# Shaping a minibinder for a glutaredoxin domain-containing protein

The target is a glutaredoxin domain-containing protein from Actinomycetes.

Target sequence: MVAPRMRTVPVAIYGHRWCGITQLIRRALDRAGIGYDYVDLDEHPSVYSRLEALTSGRLRTPVVHIDGEWLMEPSLRQVQAVLARHGVRL

Starting binder sequence: MSKKLKGLSVKELAKELEKLFRKEVKETKKAFKELAKETGGLSKSDFRQDVKIFLSNGQEAFIKAAGLGKSKRKKFEKEARKIRRRIIAEL

Predicted complex (target, then binder):
């Protein structure tokens, strides 16, 4: 019997569908079975405007939010490291 | 995606598209190589599929941002397909 998956950390990705880095992050999470929300900034201009305001116009995408930690334009290594601190292995 | 896409000719729009695509592919390939080194993670086949996905999405985003009419959209899609095929073949 496969043990049910324990509670995962909340993960959200804010980015553009044409962004290659965003696509790689999503594939890595999908492959690891890690749930996440994806917010397409081209389809959600109010969210985009809010992120621009919060970053004082210095927004760099993708933005990855992991259980209260916000990463702007992270490498996959940075995403992996933050997830590992929350007990989640890529 | 720049607001400057409105008013561009099909040829000018295709040039901007290729510029974006080559930048995105270059950056993504670098990230993929680093990941493959460290983890034995995503396969080259996965990378090729991901490139196909985000290039197709980029073409769609350009069409929306430029506000192309039916005739210009068809001409642009034809040029964009040539660009995508060329880039994918170079992977």
């Amino acid at each position: 019997m496969v043990a049910p998956r324990m509670r995962t950390v909340p993960v959200a990705i804010y980015g553009h569908r044409w962004c290659g880095i965003t696509q790689l992050i999503r594939r890595a999470l999908d492959r690891a079975g890690i749930g996440y929300d994806y917010v397409d900034l081209d389809e959600h201009p109010s969210v985009y405007s809010r992120l621009e305001a919060l970053t004082s116009g210095r927004l760099r995408t993708p933005v990855v939010h992991i259980d209260g930690e916000w990463l702007m334009e992270p490498s996959l290594r940075q995403v992996q490291a933050v997830l590992a601190r929350h007990g989640v292995r890529l | 995606m720049s607001k400057k896409l409105k008013g561009l000719s099909v040829k000018e729009l295709a040039k901007e598209l290729e510029k974006l695509f080559r930048k995105e592919v270059k950056e993504t390939k670098k990230a993929f190589k680093e990941l493959a080194k460290e983890t034995g993670g995503l396969s080259k086949s996965d990378f090729r599929q991901d490139v196909k996905i985000f290039l197709s999405n980029g073409q769609e985003a350009f069409i929306k941002a430029a506000g192309l009419g039916k005739s210009k959209r068809k001409k642009f899609e034809k040029e964009a397909r040539k660009i995508r095929r060329r880039i994918i073949a170079e992977l």

All structures here are computer models, and the effects on binding are estimates that have not been tested in the lab.

## The binder's connecting loop

What happens with L42Y? The binder's Leu42, in the loop between its first and second helices, rests against the target's Arg27.

Result: The variant is expected to be a weaker binder, so the starting design remains the incumbent, the best so far. Tyr42 reaches target Leu24 and Arg27, but binder Asp46 loses its salt bridge to Arg27, and binder Asp50 its hydrogen bond to target Gln23. The ring may crowd its neighbors.

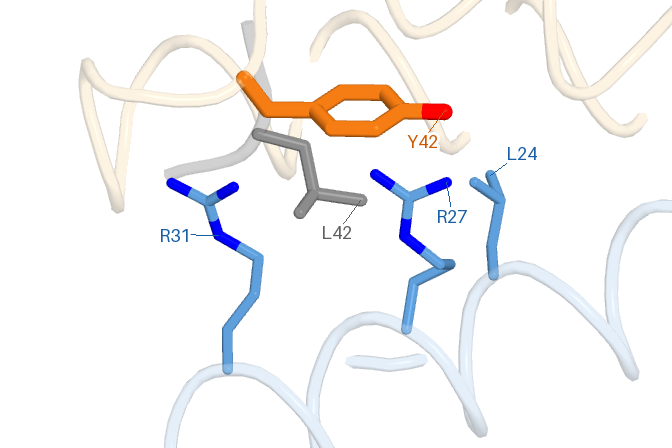
L42Y near target Leu24, Arg27 and Arg31, with the old side chain gray, the new one orange and target residues blue. Only one of the repeated predictions is pictured each time, with dashes for its possible hydrogen bonds; some don't hold up in repeat predictions, and the text doesn't count them.

What does T39P do in the same loop? Binder Thr39 only grazes the target's Gln80.

Result: This mutation is predicted to boost binding and joins the incumbent. Pro39 has no lasting contact with the target, so contacts don't explain the gain. Proline restricts the backbone and may steady the loop.

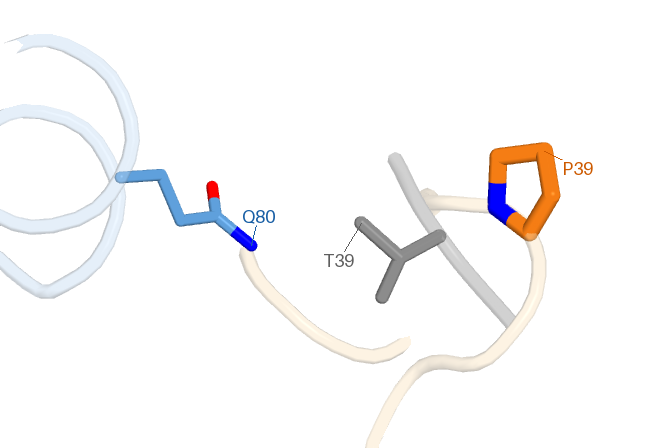
T39P with target Gln80.

## Around the target's Trp18 and Arg27

How does D46Y+G58W fare? On the binder's second helix, Asp46 forms salt bridges with target Arg27 and Arg31, while Gly58 brushes target Trp18.

Result: The pair is predicted to be severely damaging and is dropped. No reliable bound arrangement emerges. Removing the charge that complements the arginines could be responsible, as could the bulk of tryptophan.

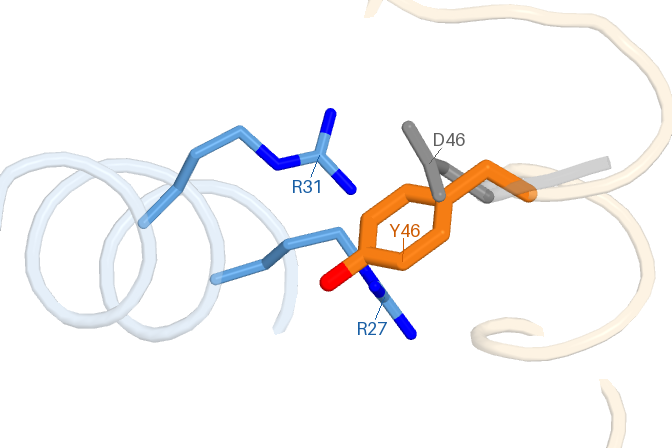
D46Y with target Arg27 and Arg31, the variant overlaid on the earlier design's pose.

What about F54A? Binder Phe54, also on the second helix, lies against target Trp18, Cys19 and Gly20.

Result: The variant ranks far worse, and its placement on the target becomes uncertain. Alanine probably leaves a gap where the ring covered the surface.

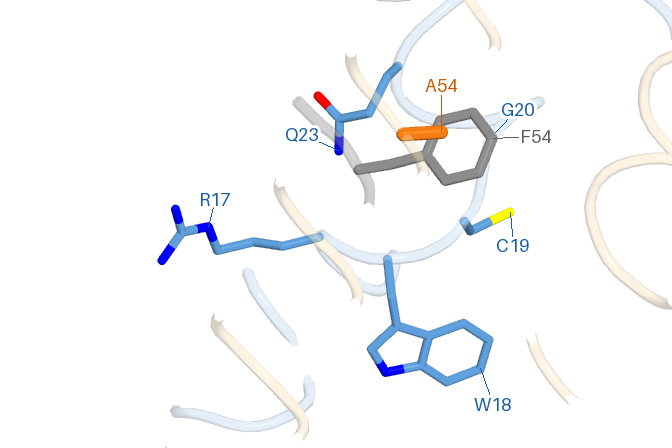
F54A with target Arg17, Trp18, Cys19, Gly20 and Gln23.

How does E24K play out? Glu24, on the binder's first helix, leans on target Trp18 and hydrogen-bonds to the backbone of target Gly20.

Result: Lysine is predicted to weaken binding sharply, leaving no convincing complex. If glutamate accepts a hydrogen bond from the backbone NH, lysine's amine could not take over, being a donor itself.

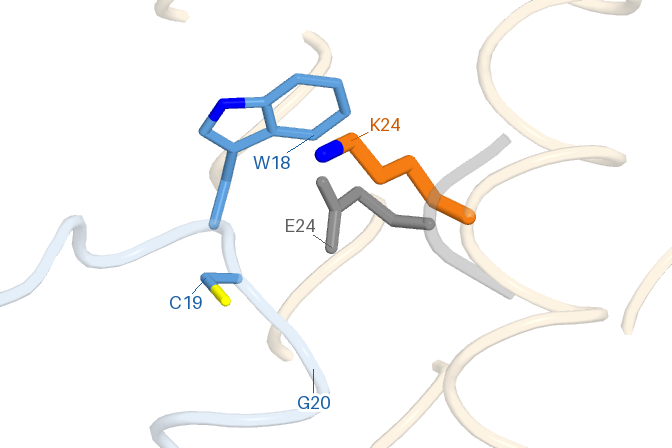
E24K with target Trp18, Cys19 and Gly20.

What follows from D50K? Asp50, on the binder's second helix, touches target Gln23, Leu24 and Arg27, with a hydrogen bond to Gln23 and a salt bridge to Arg27.

Result: This is expected to be a much weaker binder, with no dependable docking position. A long, positive side chain probably sits poorly beside the target's arginine.

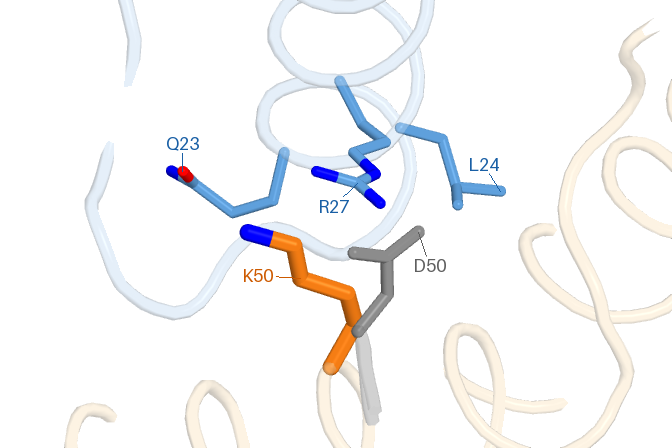
D50K with target Gln23, Leu24 and Arg27.

Where does T28N+G58W lead? Thr28, on the binder's first helix, nestles against target Gly20 and Leu24, and binder Gly58 skims target Trp18.

Result: Together they are predicted to diminish binding greatly, and the modeled complex is unreliable. The incumbent stands. G58W is a suspect because it also appears alongside D46Y, but it is never tested alone, and asparagine may fit Thr28's snug site poorly.

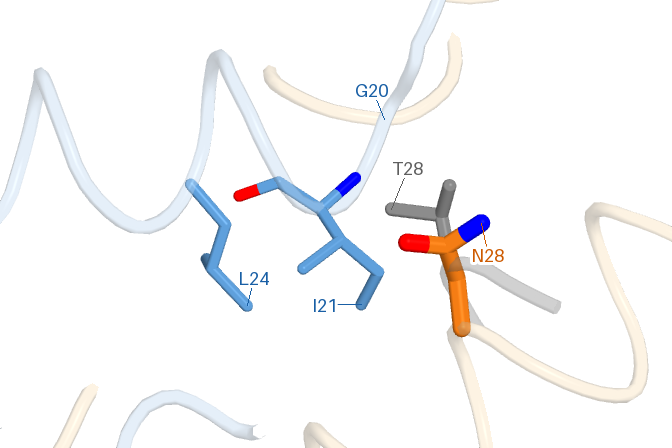
T28N with target Gly20, Ile21 and Leu24.

What does D50T bring? Binder Asp50 again gives way, having touched target Leu24 and bonded with Gln23 and Arg27.

Result: Threonine is predicted to be advantageous and is carried forward. Thr50 packs against target Gln23 and Leu24 without either polar bond. Elsewhere, binder Leu42 gains target Ala28, binder Glu24 shifts from target Trp18 toward Cys19 and Gly20, and binder Leu20 and Ile53 lose their target contacts. The salt bridge appears dispensable: a compact, neutral residue seems to suit this site better than either charged one.

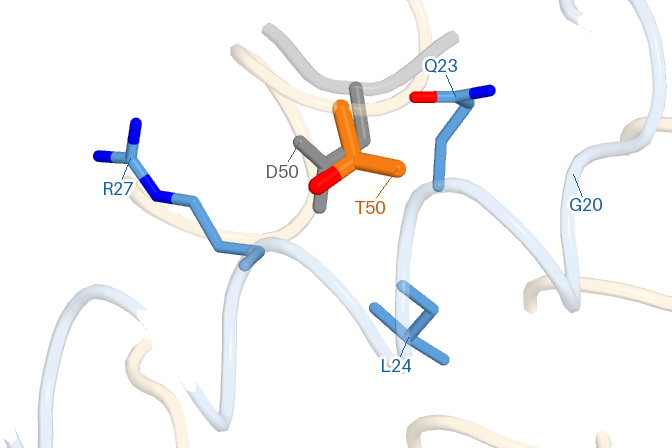
D50T with target Gly20, Gln23, Leu24 and Arg27.

## Along the binder's first helix

Does L35V change anything? Binder Leu35, late in this helix, meets the target's Leu76.

Result: Valine is predicted to be tolerated but offers no clear gain, so leucine stays. Val35 still touches target Leu76, suggesting that a shorter hydrophobic side chain suffices.

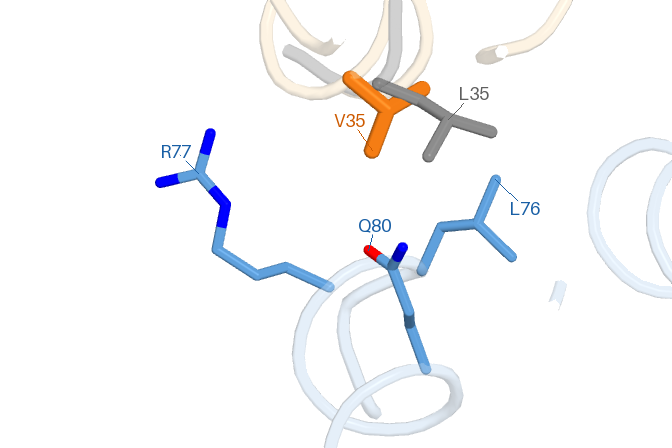
L35V with target Leu76, Arg77 and Gln80.

What comes of L20F+A31N? Binder Leu20 now has no stable target contact, and binder Ala31 only lightly touches target Ile21, Leu24 and Leu76.

Result: The double mutant is expected to be a stronger binder and becomes the incumbent. Phe20 packs against target Trp18. Asn31 contacts target Ile21, Ser75 and Leu76 and hydrogen-bonds to Leu76's backbone. Binder Glu34 gains a backbone hydrogen bond with target Arg77, while binder Glu24 loses its packing against Cys19 and Gly20. Both larger side chains plausibly fill unused space, though this step cannot divide the credit.

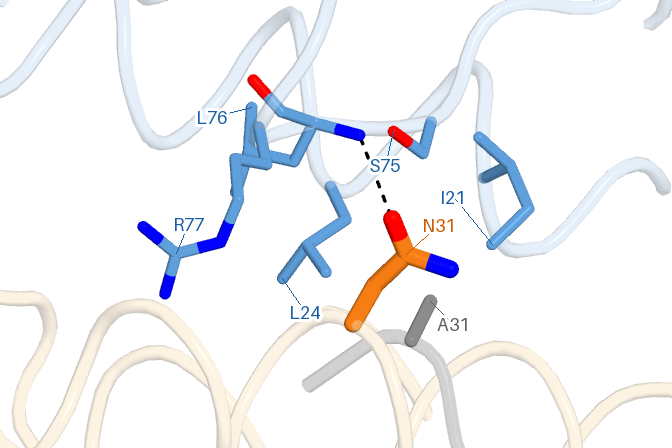
A31N with target Ile21, Leu24, Ser75, Leu76 and Arg77.

How about E38K, just past the helix? Binder Glu38 makes a salt bridge to target Arg77 and a hydrogen bond to target Gln80.

Result: The variant ranks about the same and is not kept. Lys38 loses both bonds and merely grazes Gln80. These interactions may be too exposed to water to contribute much.

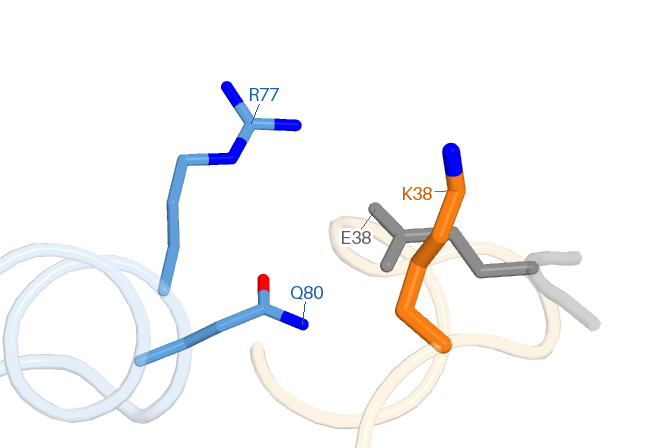
E38K with target Arg77 and Gln80.

What is the effect of E24Q+N31A? Binder Glu24 hydrogen-bonds to the backbone of target Gly20. Binder Asn31 bonds to that of target Leu76 and touches Ile21 and Ser75.

Result: Predicted binding is essentially unchanged, as is the incumbent. Gln24 keeps its hydrogen bond, suggesting that an acceptor matters more than a negative charge. Ala31 returns to glancing contacts. Unless the mutations offset each other, Asn31 adds little, which points tentatively to Phe20 as the source of the earlier gain.

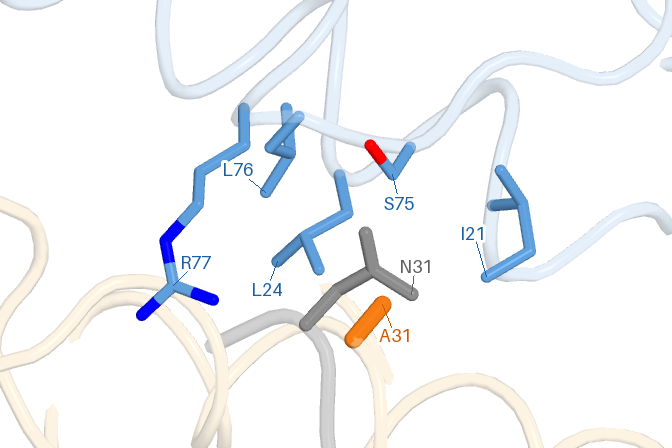
N31A with target Ile21, Leu24, Ser75, Leu76 and Arg77.

## Hydrophobic contacts across the interface

How does L42I+G58A compare? Binder Leu42 now sits among target Leu24, Arg27, Ala28 and Arg31, while binder Gly58 hardly reaches target Trp18.

Result: The combination is predicted to weaken binding and is set aside. Ala58 packs against Trp18, but Ile42 retains only Leu24 and Ala28. Isoleucine's branching near the backbone may cost it the arginine contacts, although neither mutation is isolated.

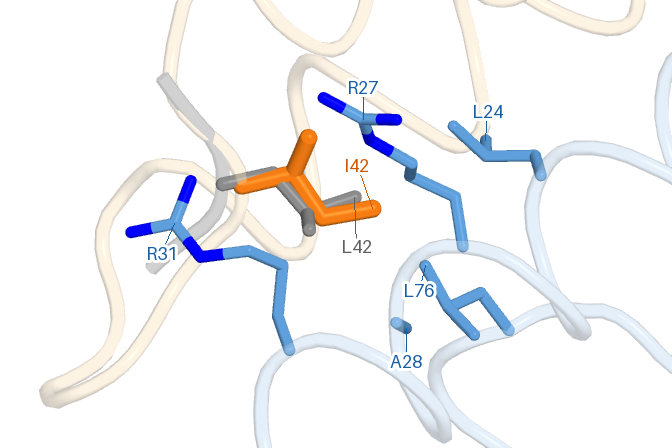
L42I with target Leu24, Arg27, Ala28, Arg31 and Leu76.

What does F54M do? The ring of binder Phe54 still covers target Trp18, Cys19 and Gly20.

Result: Methionine is predicted to be highly damaging, so phenylalanine stays. Met54 touches the same residues, so lost partners don't explain the drop. Taken with F54A, this suggests a need for a broad, rigid aromatic surface.

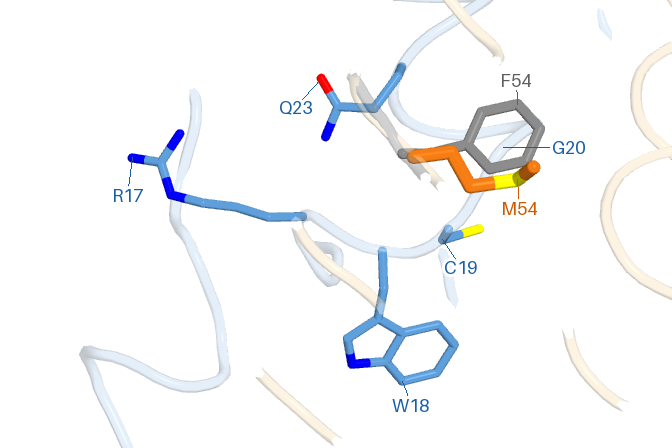
F54M with target Arg17, Trp18, Cys19, Gly20 and Gln23.

And G58I? Binder Gly58, a helical turn beyond Phe54, makes only faint contact with target Trp18.

Result: Isoleucine is predicted to be tolerated, without displacing the incumbent. Ile58 packs against Trp18, but binder Phe54 loses touch with target Trp18 and Cys19. One contact seems to be traded for another.

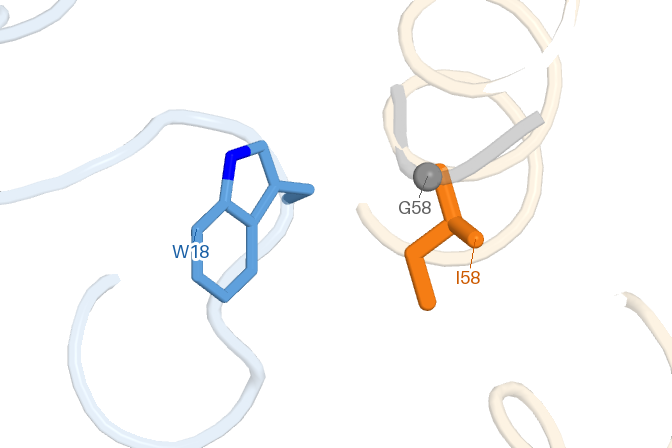
G58I with target Trp18.

Does N31L make a difference? Binder Asn31 lies against target Ile21, Ser75 and Leu76, hydrogen-bonding to the backbone of Leu76.

Result: The variant ranks about level with the incumbent, which keeps asparagine. Leu31 contacts target Ile21 and Leu24, and binder Leu35 gains target Leu24 and Ala28. The hydrogen bonds to target Leu76 and from binder Glu34 to target Arg77 disappear. Hydrophobic packing may compensate, or those bonds may simply matter little.

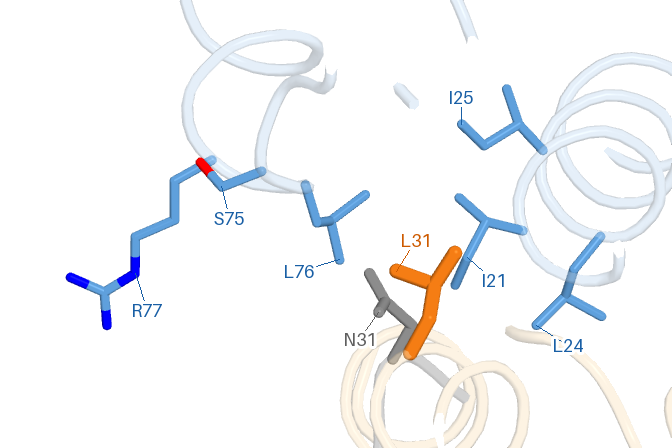
N31L with target Ile21, Leu24, Ile25, Ser75, Leu76 and Arg77.

How does L42Y behave in the current incumbent? Here binder Leu42 contacts target Leu24, Arg27, Ala28 and Arg31.

Result: Tyrosine is predicted to diminish binding markedly and is rejected. Tyr42 keeps only Ala28 of those partners and reaches target Leu76. The penalty exceeds that in the first step, perhaps because leucine now has more contacts to lose.

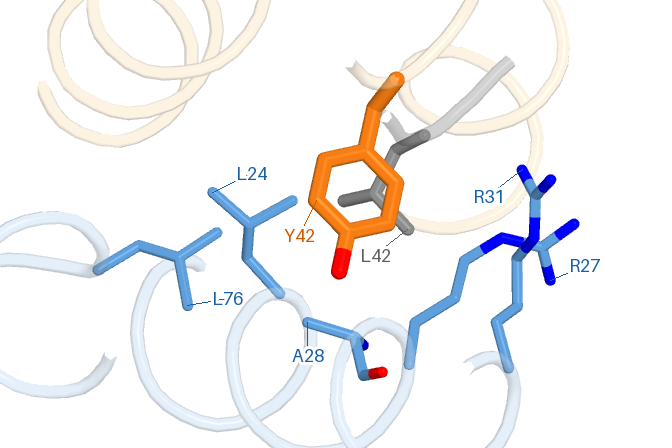
L42Y with target Leu24, Arg27, Ala28, Arg31 and Leu76.

## The whole interface

The best design overall carries L20F+A31N+T39P+D50T. It ranks far better than the starting design, and its interface is modeled with confidence.

Final binder sequence: MSKKLKGLSVKELAKELEKFFRKEVKETKKNFKELAKEPGGLSKSDFRQTVKIFLSNGQEAFIKAAGLGKSKRKKFEKEARKIRRRIIAEL

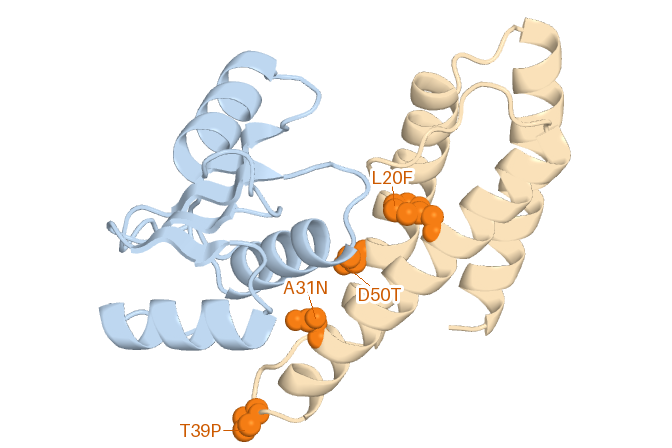
The final complex, with the target pale blue, the binder pale orange and side chains that differ from the start as orange spheres.

Around the target's Trp18, Cys19 and Gly20, the predictions favor phenylalanine at binder position 54, a hydrogen-bond acceptor such as glutamate or glutamine at 24, and probably phenylalanine at 20. Along the target's Gln23 to Arg31 stretch, they favor leucine at binder position 42 and compact, neutral threonine at 50. Proline is preferred at binder position 39, away from direct contact. Binder Thr28 and Asp46 are sensible to keep, though each is changed only alongside G58W.

The side facing target Leu76, Arg77 and Gln80 looks more forgiving, accepting asparagine or leucine at binder position 31, leucine or valine at 35, and either charge at 38. The predictions argue against lysine at binder positions 24 and 50, tyrosine at 42, and alanine or methionine at 54, with more tentative warnings about isoleucine at 42 and tryptophan at 58.